Designing a minibinder against a 2'-5' RNA ligase family protein

The target is a 2'-5' RNA ligase family protein from Yeosuana aromativorans.

Target sequence: MNMSIIKTYNIRIVPTNSTYDDIFGFKKQFITKYGNHPLSNSNPHITLAQFDMDYQYHDKLINFFTQLAYNKTFNLSIEGFKVFPKLLFLDVPVTKEINLIHEQLKTIWVRDLHFKSSLLKISKTPHITISKTFDKATLEASFDFFSKMGYANTFEVNHLILTSREPSKTWDWEQKIILTS

Starting binder: MTLEELRALKAKYDEAERNGDAEGMADFRVTVWRASKSGELTDDDIEEVLDDDDFFDFDFDFDFQ

Structure prediction before any mutation:
Amino acid sequence: MNMSIIKTYNIRIVPTNSTYDDIFGFKKQFITKYGNHPLSNSNPHITLAQFDMDYQYHDKLINFFTQLAYNKTFNLSIEGFKVFPKLLFLDVPVTKEINLIHEQLKTIWVRDLHFKSSLLKISKTPHITISKTFDKATLEASFDFFSKMGYANTFEVNHLILTSREPSKTWDWEQKIILTS
Amino acid sequence: MTLEELRALKAKYDEAERNGDAEGMADFRVTVWRASKSGELTDDDIEEVLDDDDFFDFDFDFDFQ
Repeated sequence: MNMSIIKTYNIRIVPTNSTYDDIFGFKKQFITKYGNHPLSNSNPHITLAQFDMDYQYHDKLINFFTQLAYNKTFNLSIEGFKVFPKLLFLDVPVTKEINLIHEQLKTIWVRDLHFKSSLLKISKTPHITISKTFDKATLEASFDFFSKMGYANTFEVNHLILTSREPSKTWDWEQKIILTS
Repeated sequence: MTLEELRALKAKYDEAERNGDAEGMADFRVTVWRASKSGELTDDDIEEVLDDDDFFDFDFDFDFQ
């Protein structure tokens, strides 16, 4: 019997304080106005990277990823609502700190874990998803509604969250990586 | 696996996503992971077919609960 167990992993930033509550409220407003859509019920976060990996490497992954704790805390800005073809989101401009963490993740993935680079998916456009929708009219209407709000905010990043799930299920494990103040 | 086969699998993934088929989406990702690990797919093959901005820049919560 094959004992290989593949898990899906995501390392992310979670907005803090009132910023989290604001975004959660926007996601609830979307559901109220347009119904449930893919990702409508996800918790507010900014994905740094996502990958699938055999669980046999779990402890080794943790050992290397906790080294991200050496990064200092930093601030991020949220700069309004934007759209991709099927996604309404809040824009988070990339910073030198995010770029550094991306390079550290790539280095750990290839050099220390010996995995192929294409299996690590880096989020090149940091963002906080409000909802995904395959209905073009809903996307256009929601963008018109939310963009008039003109939301902007700034929050401190003082930790990262590494989370995992079975590939077809919801997130059910996490570990906090506390940054250096 | 060939690029043509990978593109066909990606089309099935796109259909699974439209239908909320978390198992179908997961099957694709696991298949690609295993094919890459075994050397059946290269980094170039994966990047040719999979646009990072379209495929992995979004939240991948398949469960609406």

Nothing here is tested at the bench: every structure and every effect on binding is a model's prediction.

Is E17Q+R18I+L41F+D43Q predicted to bind more or less avidly than the starting binder? The binder's Glu17 forms a salt bridge with target Lys132 and, like Arg18, rests against target Phe134. Leu41's backbone hydrogen-bonds to target Lys116, and Asp43 bonds to target Ser117 and Ser118. Less avidly, the model says. Gln17 keeps a hydrogen bond and Ile18 still meets Phe134, but Phe41 and Gln43 largely let go. The lost polar contacts probably add up.

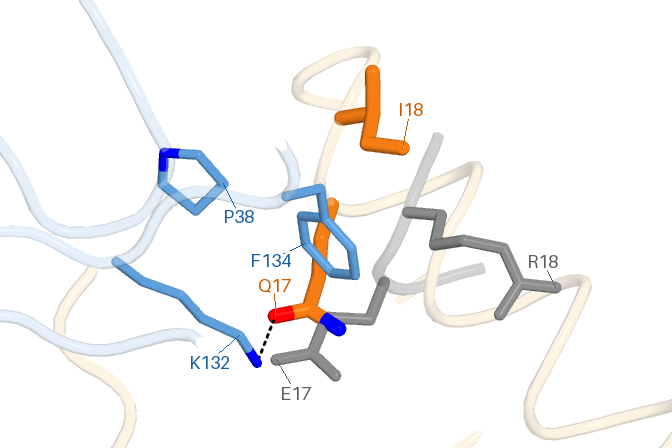
E17Q and R18I near target Pro38, Lys132 and Phe134, with old side chains gray, new ones orange and target residues blue. Each close-up shows one of several predicted models, with close polar atoms joined by dashes; some don't hold up in repeat predictions, and the text doesn't count them.

What would you anticipate from D61E, in a binder loop that only grazes target Leu39 and Ser42? Essentially no change is predicted. Glu61 lies against target Lys169 and Thr170, apparently to little benefit, and the parent sequence, our best so far, stays.

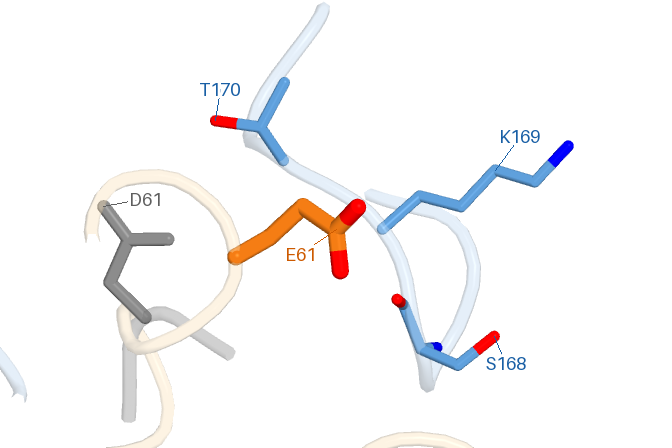
D61E near target Ser168, Lys169 and Thr170, with the old binder overlaid on the new pose.

True or false: A26E+L41I+D43E+F56E boosts predicted affinity. The binder's Ala26 sits against target Pro167 and Ser168, Phe56 against target Lys121, and Leu41 and Asp43 hold the target's Lys116 to Ser118 stretch. False; computed affinity falls sharply. Glu43 keeps bonds to the serines, but Glu26 loses Ser168, Ile41 and Glu56 hardly engage, and binder Arg29 loses its bond to Pro167's backbone. Crowding at position 26 is one possible cause.

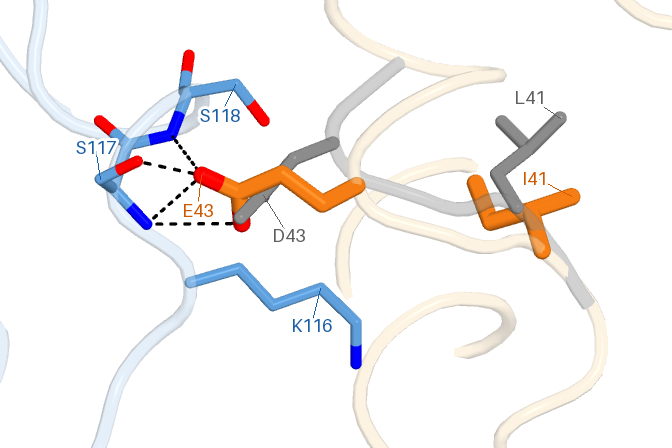
D43E and L41I with target Lys116, Ser117 and Ser118.

Would one expect E17F, which replaces the binder's salt-bridge partner for target Lys132, to bind less well than the parent sequence? Yes, weaker binding is predicted. Phe17 touches target Pro38, Lys132 and Phe134, but nonpolar contact seems a poor trade for the charge pair.

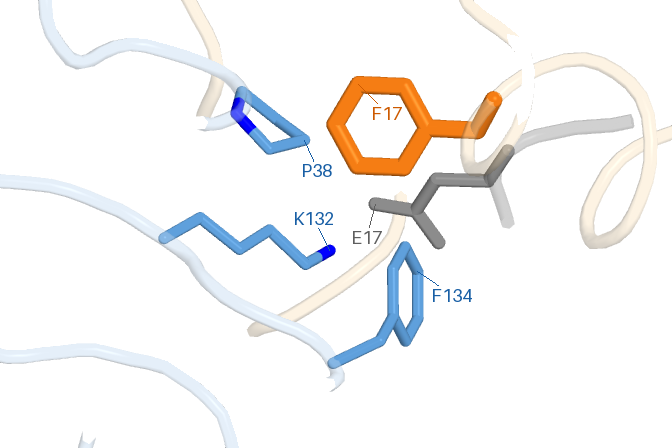
E17F among target Pro38, Lys132 and Phe134.

Does E17K+L41M+F58V+D59Q bind more or less avidly in the model? Besides the binder's links to target Lys132 and Lys116, it alters Phe58, which has no stable partner, and Asp59, which hydrogen-bonds to target His45. The prediction is less avidly. Lys17 and Gln59 lose their hold, while Met41 and Val58 only brush the target. Lys17 is plausibly repelled by Lys132, though the other substitutions may share the blame.

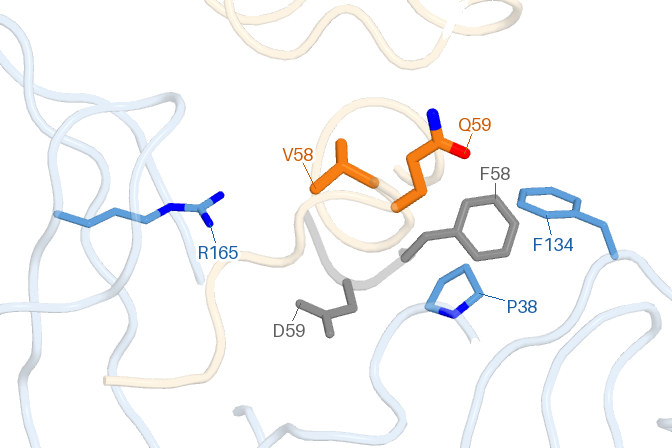
D59Q and F58V with target Pro38, Phe134 and Arg165, the old binder overlaid on the new pose.

What outcome would you expect from E17D+S36Y? It shortens the binder's acid facing target Lys132 and enlarges Ser36, which touches target Leu119 and bonds through its backbone to target Lys116. A decline is predicted. Asp17 keeps the salt bridge and Tyr36 lies against Lys116 and Leu119, but the binder shifts and its Asp43 loses bonds to the target's serines. The bulky ring may be prying that patch apart.

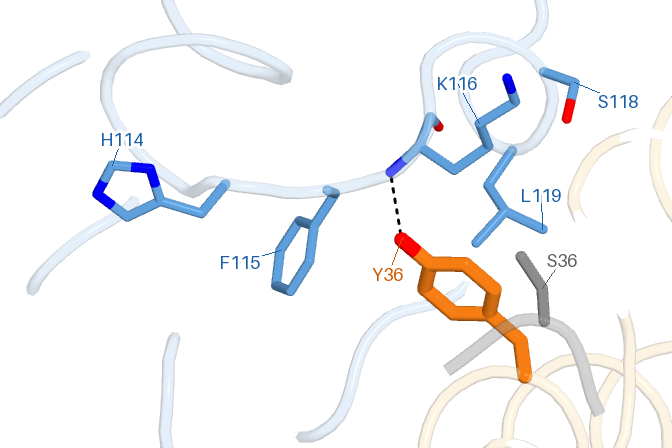
S36Y beside target His114, Phe115, Lys116, Ser118 and Leu119.

True or false: R34H, at a binder position that skims target Ser4 and Ile6, raises computed affinity. False; the prediction stays level. His34 is just as peripheral, which probably explains the tolerance, and the parent sequence stays.

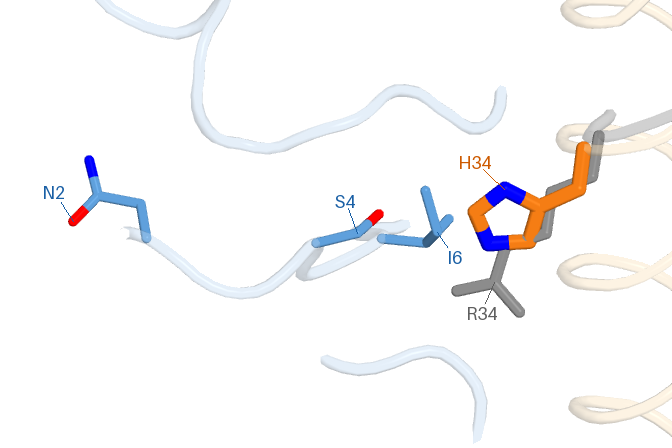
R34H near target Asn2, Ser4 and Ile6.

Would one expect E17D alone, still facing target Lys132 and Phe134, to bind less well? No, better binding is predicted, and this mutant becomes the parent sequence. Asp17 keeps both contacts, while binder Trp33 gains target Tyr57 and Asp43 gains target Lys116. The shorter acid may let the binder settle more comfortably. This also points to S36Y as the liability in the earlier pair.

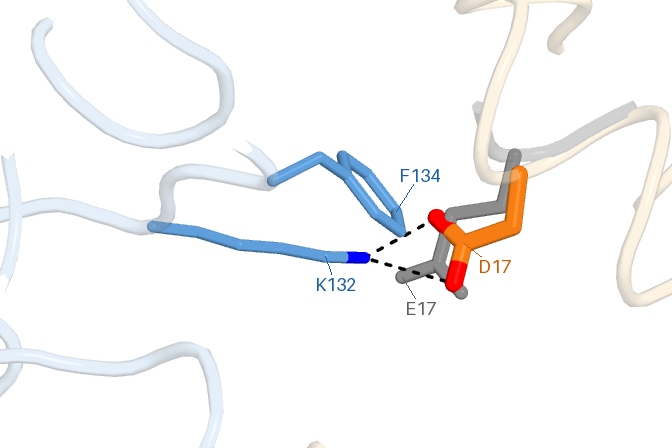
E17D with target Lys132 and Phe134.

Is R29V+F64L predicted to bind more or less avidly? The binder's Arg29 forms a salt bridge with target Asp52 and hydrogen-bonds to target Thr8 and the Pro167 backbone, while Phe64 just grazes target Thr170. Much less avidly, by the model. Val29 merely touches Asp52, and Leu64 remains marginal. Valine has neither the reach nor the charge for that network, making it the likelier culprit.

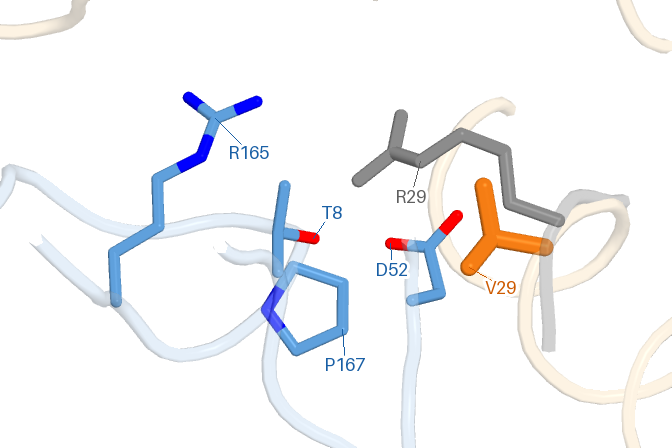
R29V with target Thr8, Asp52, Arg165 and Pro167.

What would you anticipate from L41H, in the binder loop whose backbone bonds to target Lys116? The model gives a decline. That bond disappears, the binder shifts, and its Trp33 loses target Met53 and Tyr57. Since the original contact is through the backbone, leucine may matter mainly for the binder's own shape.

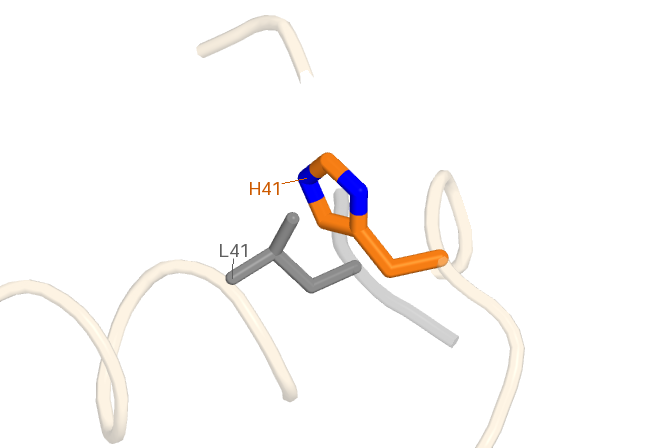
L41H, with no target residue close enough to be drawn.

True or false: A22R+S36R+F64M+Q65H improves predicted affinity. The binder's Ala22 touches target Ser168, Ser36 meets target Lys116 and Leu119, and the terminal Phe64 and Gln65 contribute little. False; computed affinity drops. Arg22 keeps its contact, Arg36 adds a bond to target Ser118's backbone, and the tail stays loose, but binder Val30 and Trp33 lose target Ile6 and Met53. A large residue at 36 may again be displacing the helix.

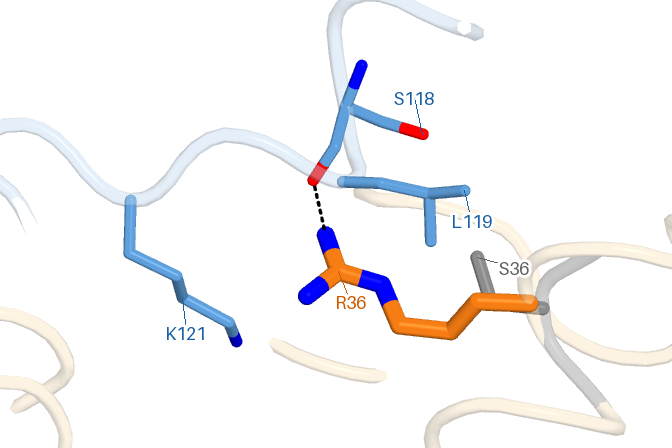
S36R near target Ser118, Leu119 and Lys121, with the old binder overlaid on the new pose.

Would one expect A22M+A26F+V32L+R34Q to bind less well? Both binder alanines touch target Ser168, Ala26 also meets Pro167, and Val32 and Arg34 skim target Leu119 and Ile6, respectively. Yes, far weaker binding is predicted. Phe26 reaches Ile6 and Leu32 meets Leu119, but Met22 and Gln34 drift away, and binder Arg29 and Val30 lose Pro167. Bulk at 26 plausibly pushes that target loop and the helix apart.

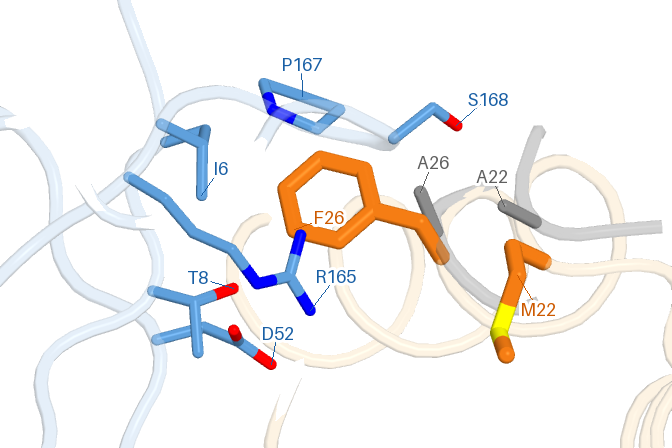
A26F and A22M with target Ile6, Thr8, Asp52, Arg165, Pro167 and Ser168.

Does F58H+F64L, replacing two binder rings with little or no target contact, bind more or less avidly in the model? About equally, by prediction, so the parent sequence stays. His58 brushes target Leu39 and Leu64 finds only fleeting contacts. Tolerance of F64L here strengthens the case against R29V.

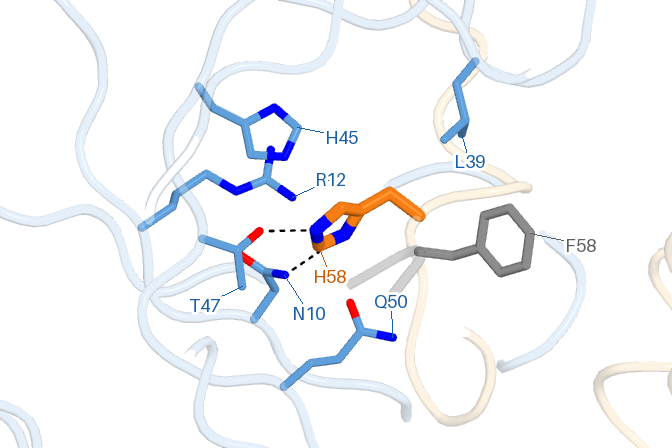
F58H with target Asn10, Arg12, Leu39, His45, Thr47 and Gln50, the old binder overlaid on the new pose.

What would you expect from D57I, where the binder's aspartate lightly touches target Lys121, Ser123 and His127? Essentially no change is predicted, and it is not kept. Ile57 has no lasting partner, but there was probably little to lose.

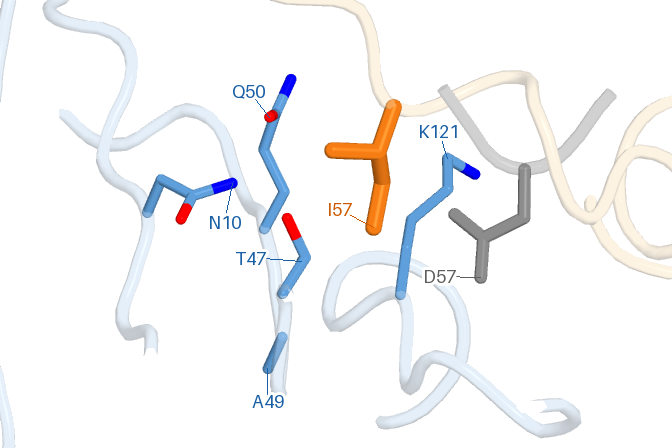
D57I with target Asn10, Thr47, Ala49, Gln50 and Lys121, the old binder overlaid on the new pose.

True or false: E47N+F58H+D59N+F62Y boosts computed affinity. In the binder, Glu47 touches target Ser118, Phe58 is unengaged, Asp59 now bonds to target His127, and Phe62 rests on target Arg165. True; predicted affinity rises, and all four substitutions enter the parent sequence. Asn47 does little, but His58 settles against target Phe84, Pro85 and Leu87. Asn59, Tyr62 and the His58 backbone hydrogen-bond to target Lys132, and Tyr62 also meets target Pro38 and Leu39. The tail seems to find a better seat, although no single substitution can claim the credit.

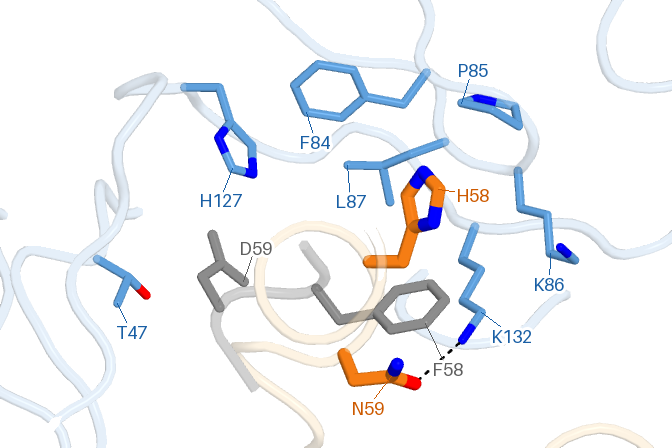
F58H and D59N with target Thr47, Phe84, Pro85, Lys86, Leu87, His127 and Lys132.

Would one expect S36G+F55H to bind less well? The binder's Ser36 meets target Lys116 and Leu119, while Phe55 has no stable partner. No, better binding is predicted, and both are carried forward. Gly36 keeps the backbone bond to Lys116, His55 lies against target Phe84 and Pro85, and binder Trp33 and Lys37 reach target Tyr57, even as Leu41 releases Lys116. A closer helix, the new histidine contact or both could be responsible.

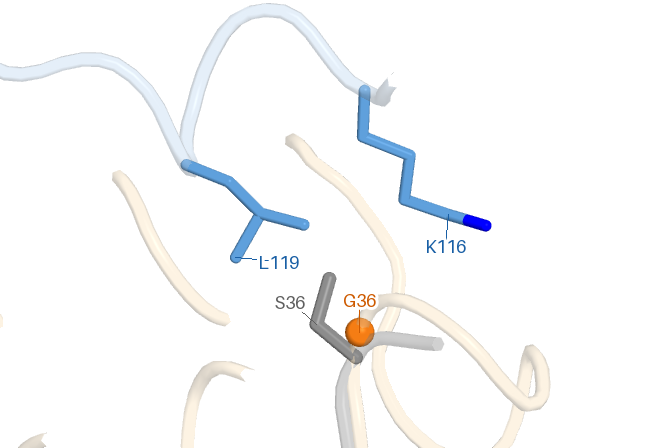
S36G beside target Lys116 and Leu119.

Is A26L+D61K predicted to bind more or less avidly? The binder's Ala26 nestles against target Pro167 and Ser168, and Asp61 now hydrogen-bonds to target His45 and Thr47. Far less avidly, the model says. Lys61 loses its hold, Leu26 keeps only Pro167, and binder Arg29 and Val30 again lose that proline. Both crowding and the reversed charge may contribute.

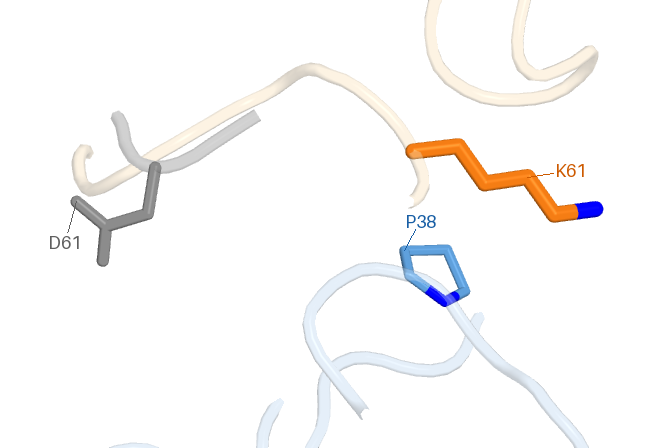
D61K with target Pro38, the old binder overlaid on the new pose.

What would you anticipate from W33F+Q65Y? The binder's Trp33 lies among target Ile6, Asp52, Met53, Asp54, Tyr57, Trp109, Phe115 and Leu119, while Gln65 grazes target Thr170. A decline is predicted. Tyr65 rests on Thr170, but Phe33 loses Tyr57, Trp109 and Leu119, suggesting that the smaller ring underfills the pocket.

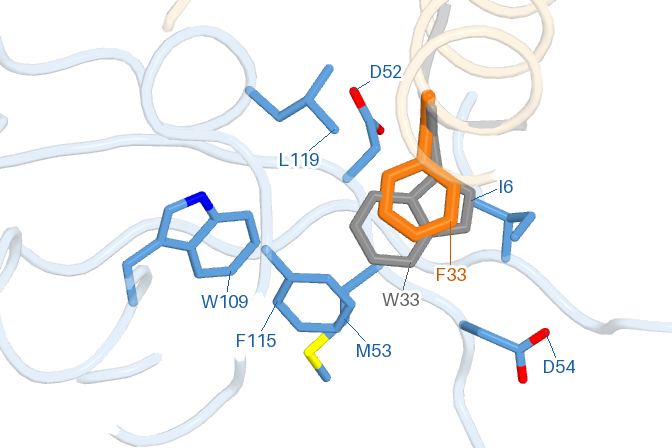
W33F among target Ile6, Asp52, Met53, Asp54, Trp109, Phe115 and Leu119.

The best design carries E17D+S36G+E47N+F55H+F58H+D59N+F62Y. It is predicted to bind far better than the starting binder, with a confidently modelled interface.

Final binder: MTLEELRALKAKYDEADRNGDAEGMADFRVTVWRAGKSGELTDDDINEVLDDDDHFDHNFDYDFQ

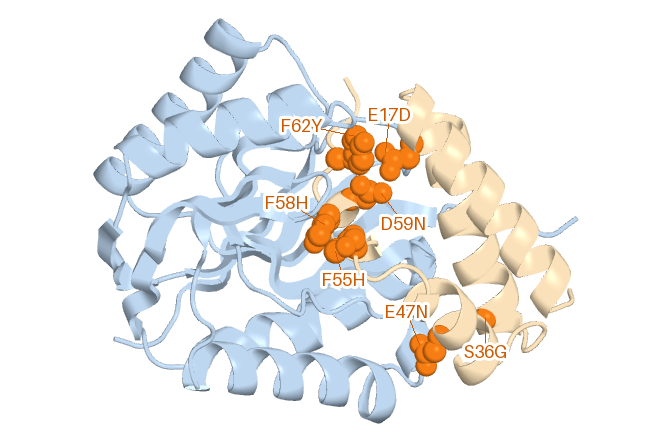
The final complex, with the target pale blue, the binder pale orange and side chains that differ from the start as orange spheres.

The predictions favor a binder whose second helix sits close to the target, with tryptophan at 33 filling the pocket by target Met53 and Trp109, arginine at 29 pairing with target Asp52, and small residues at 26 and 36. On either side, they favor a short acid at 17 for target Lys132, leucine at 41, and aspartate at 43 for target Ser117 and Ser118. In the tail, the favored combination has histidines at 55 and 58 against target Phe84, Asn59 and Tyr62 near target Lys132, and Asp61 bonding to target His45 and Thr47.

The predictions argue against removing the charge at 17, shrinking 29 or 33, and adding bulk at 26 or 36, though much of that evidence comes from combined substitutions. Binder positions 34, 57 and 64 appear more forgiving in the parent sequences where they are varied.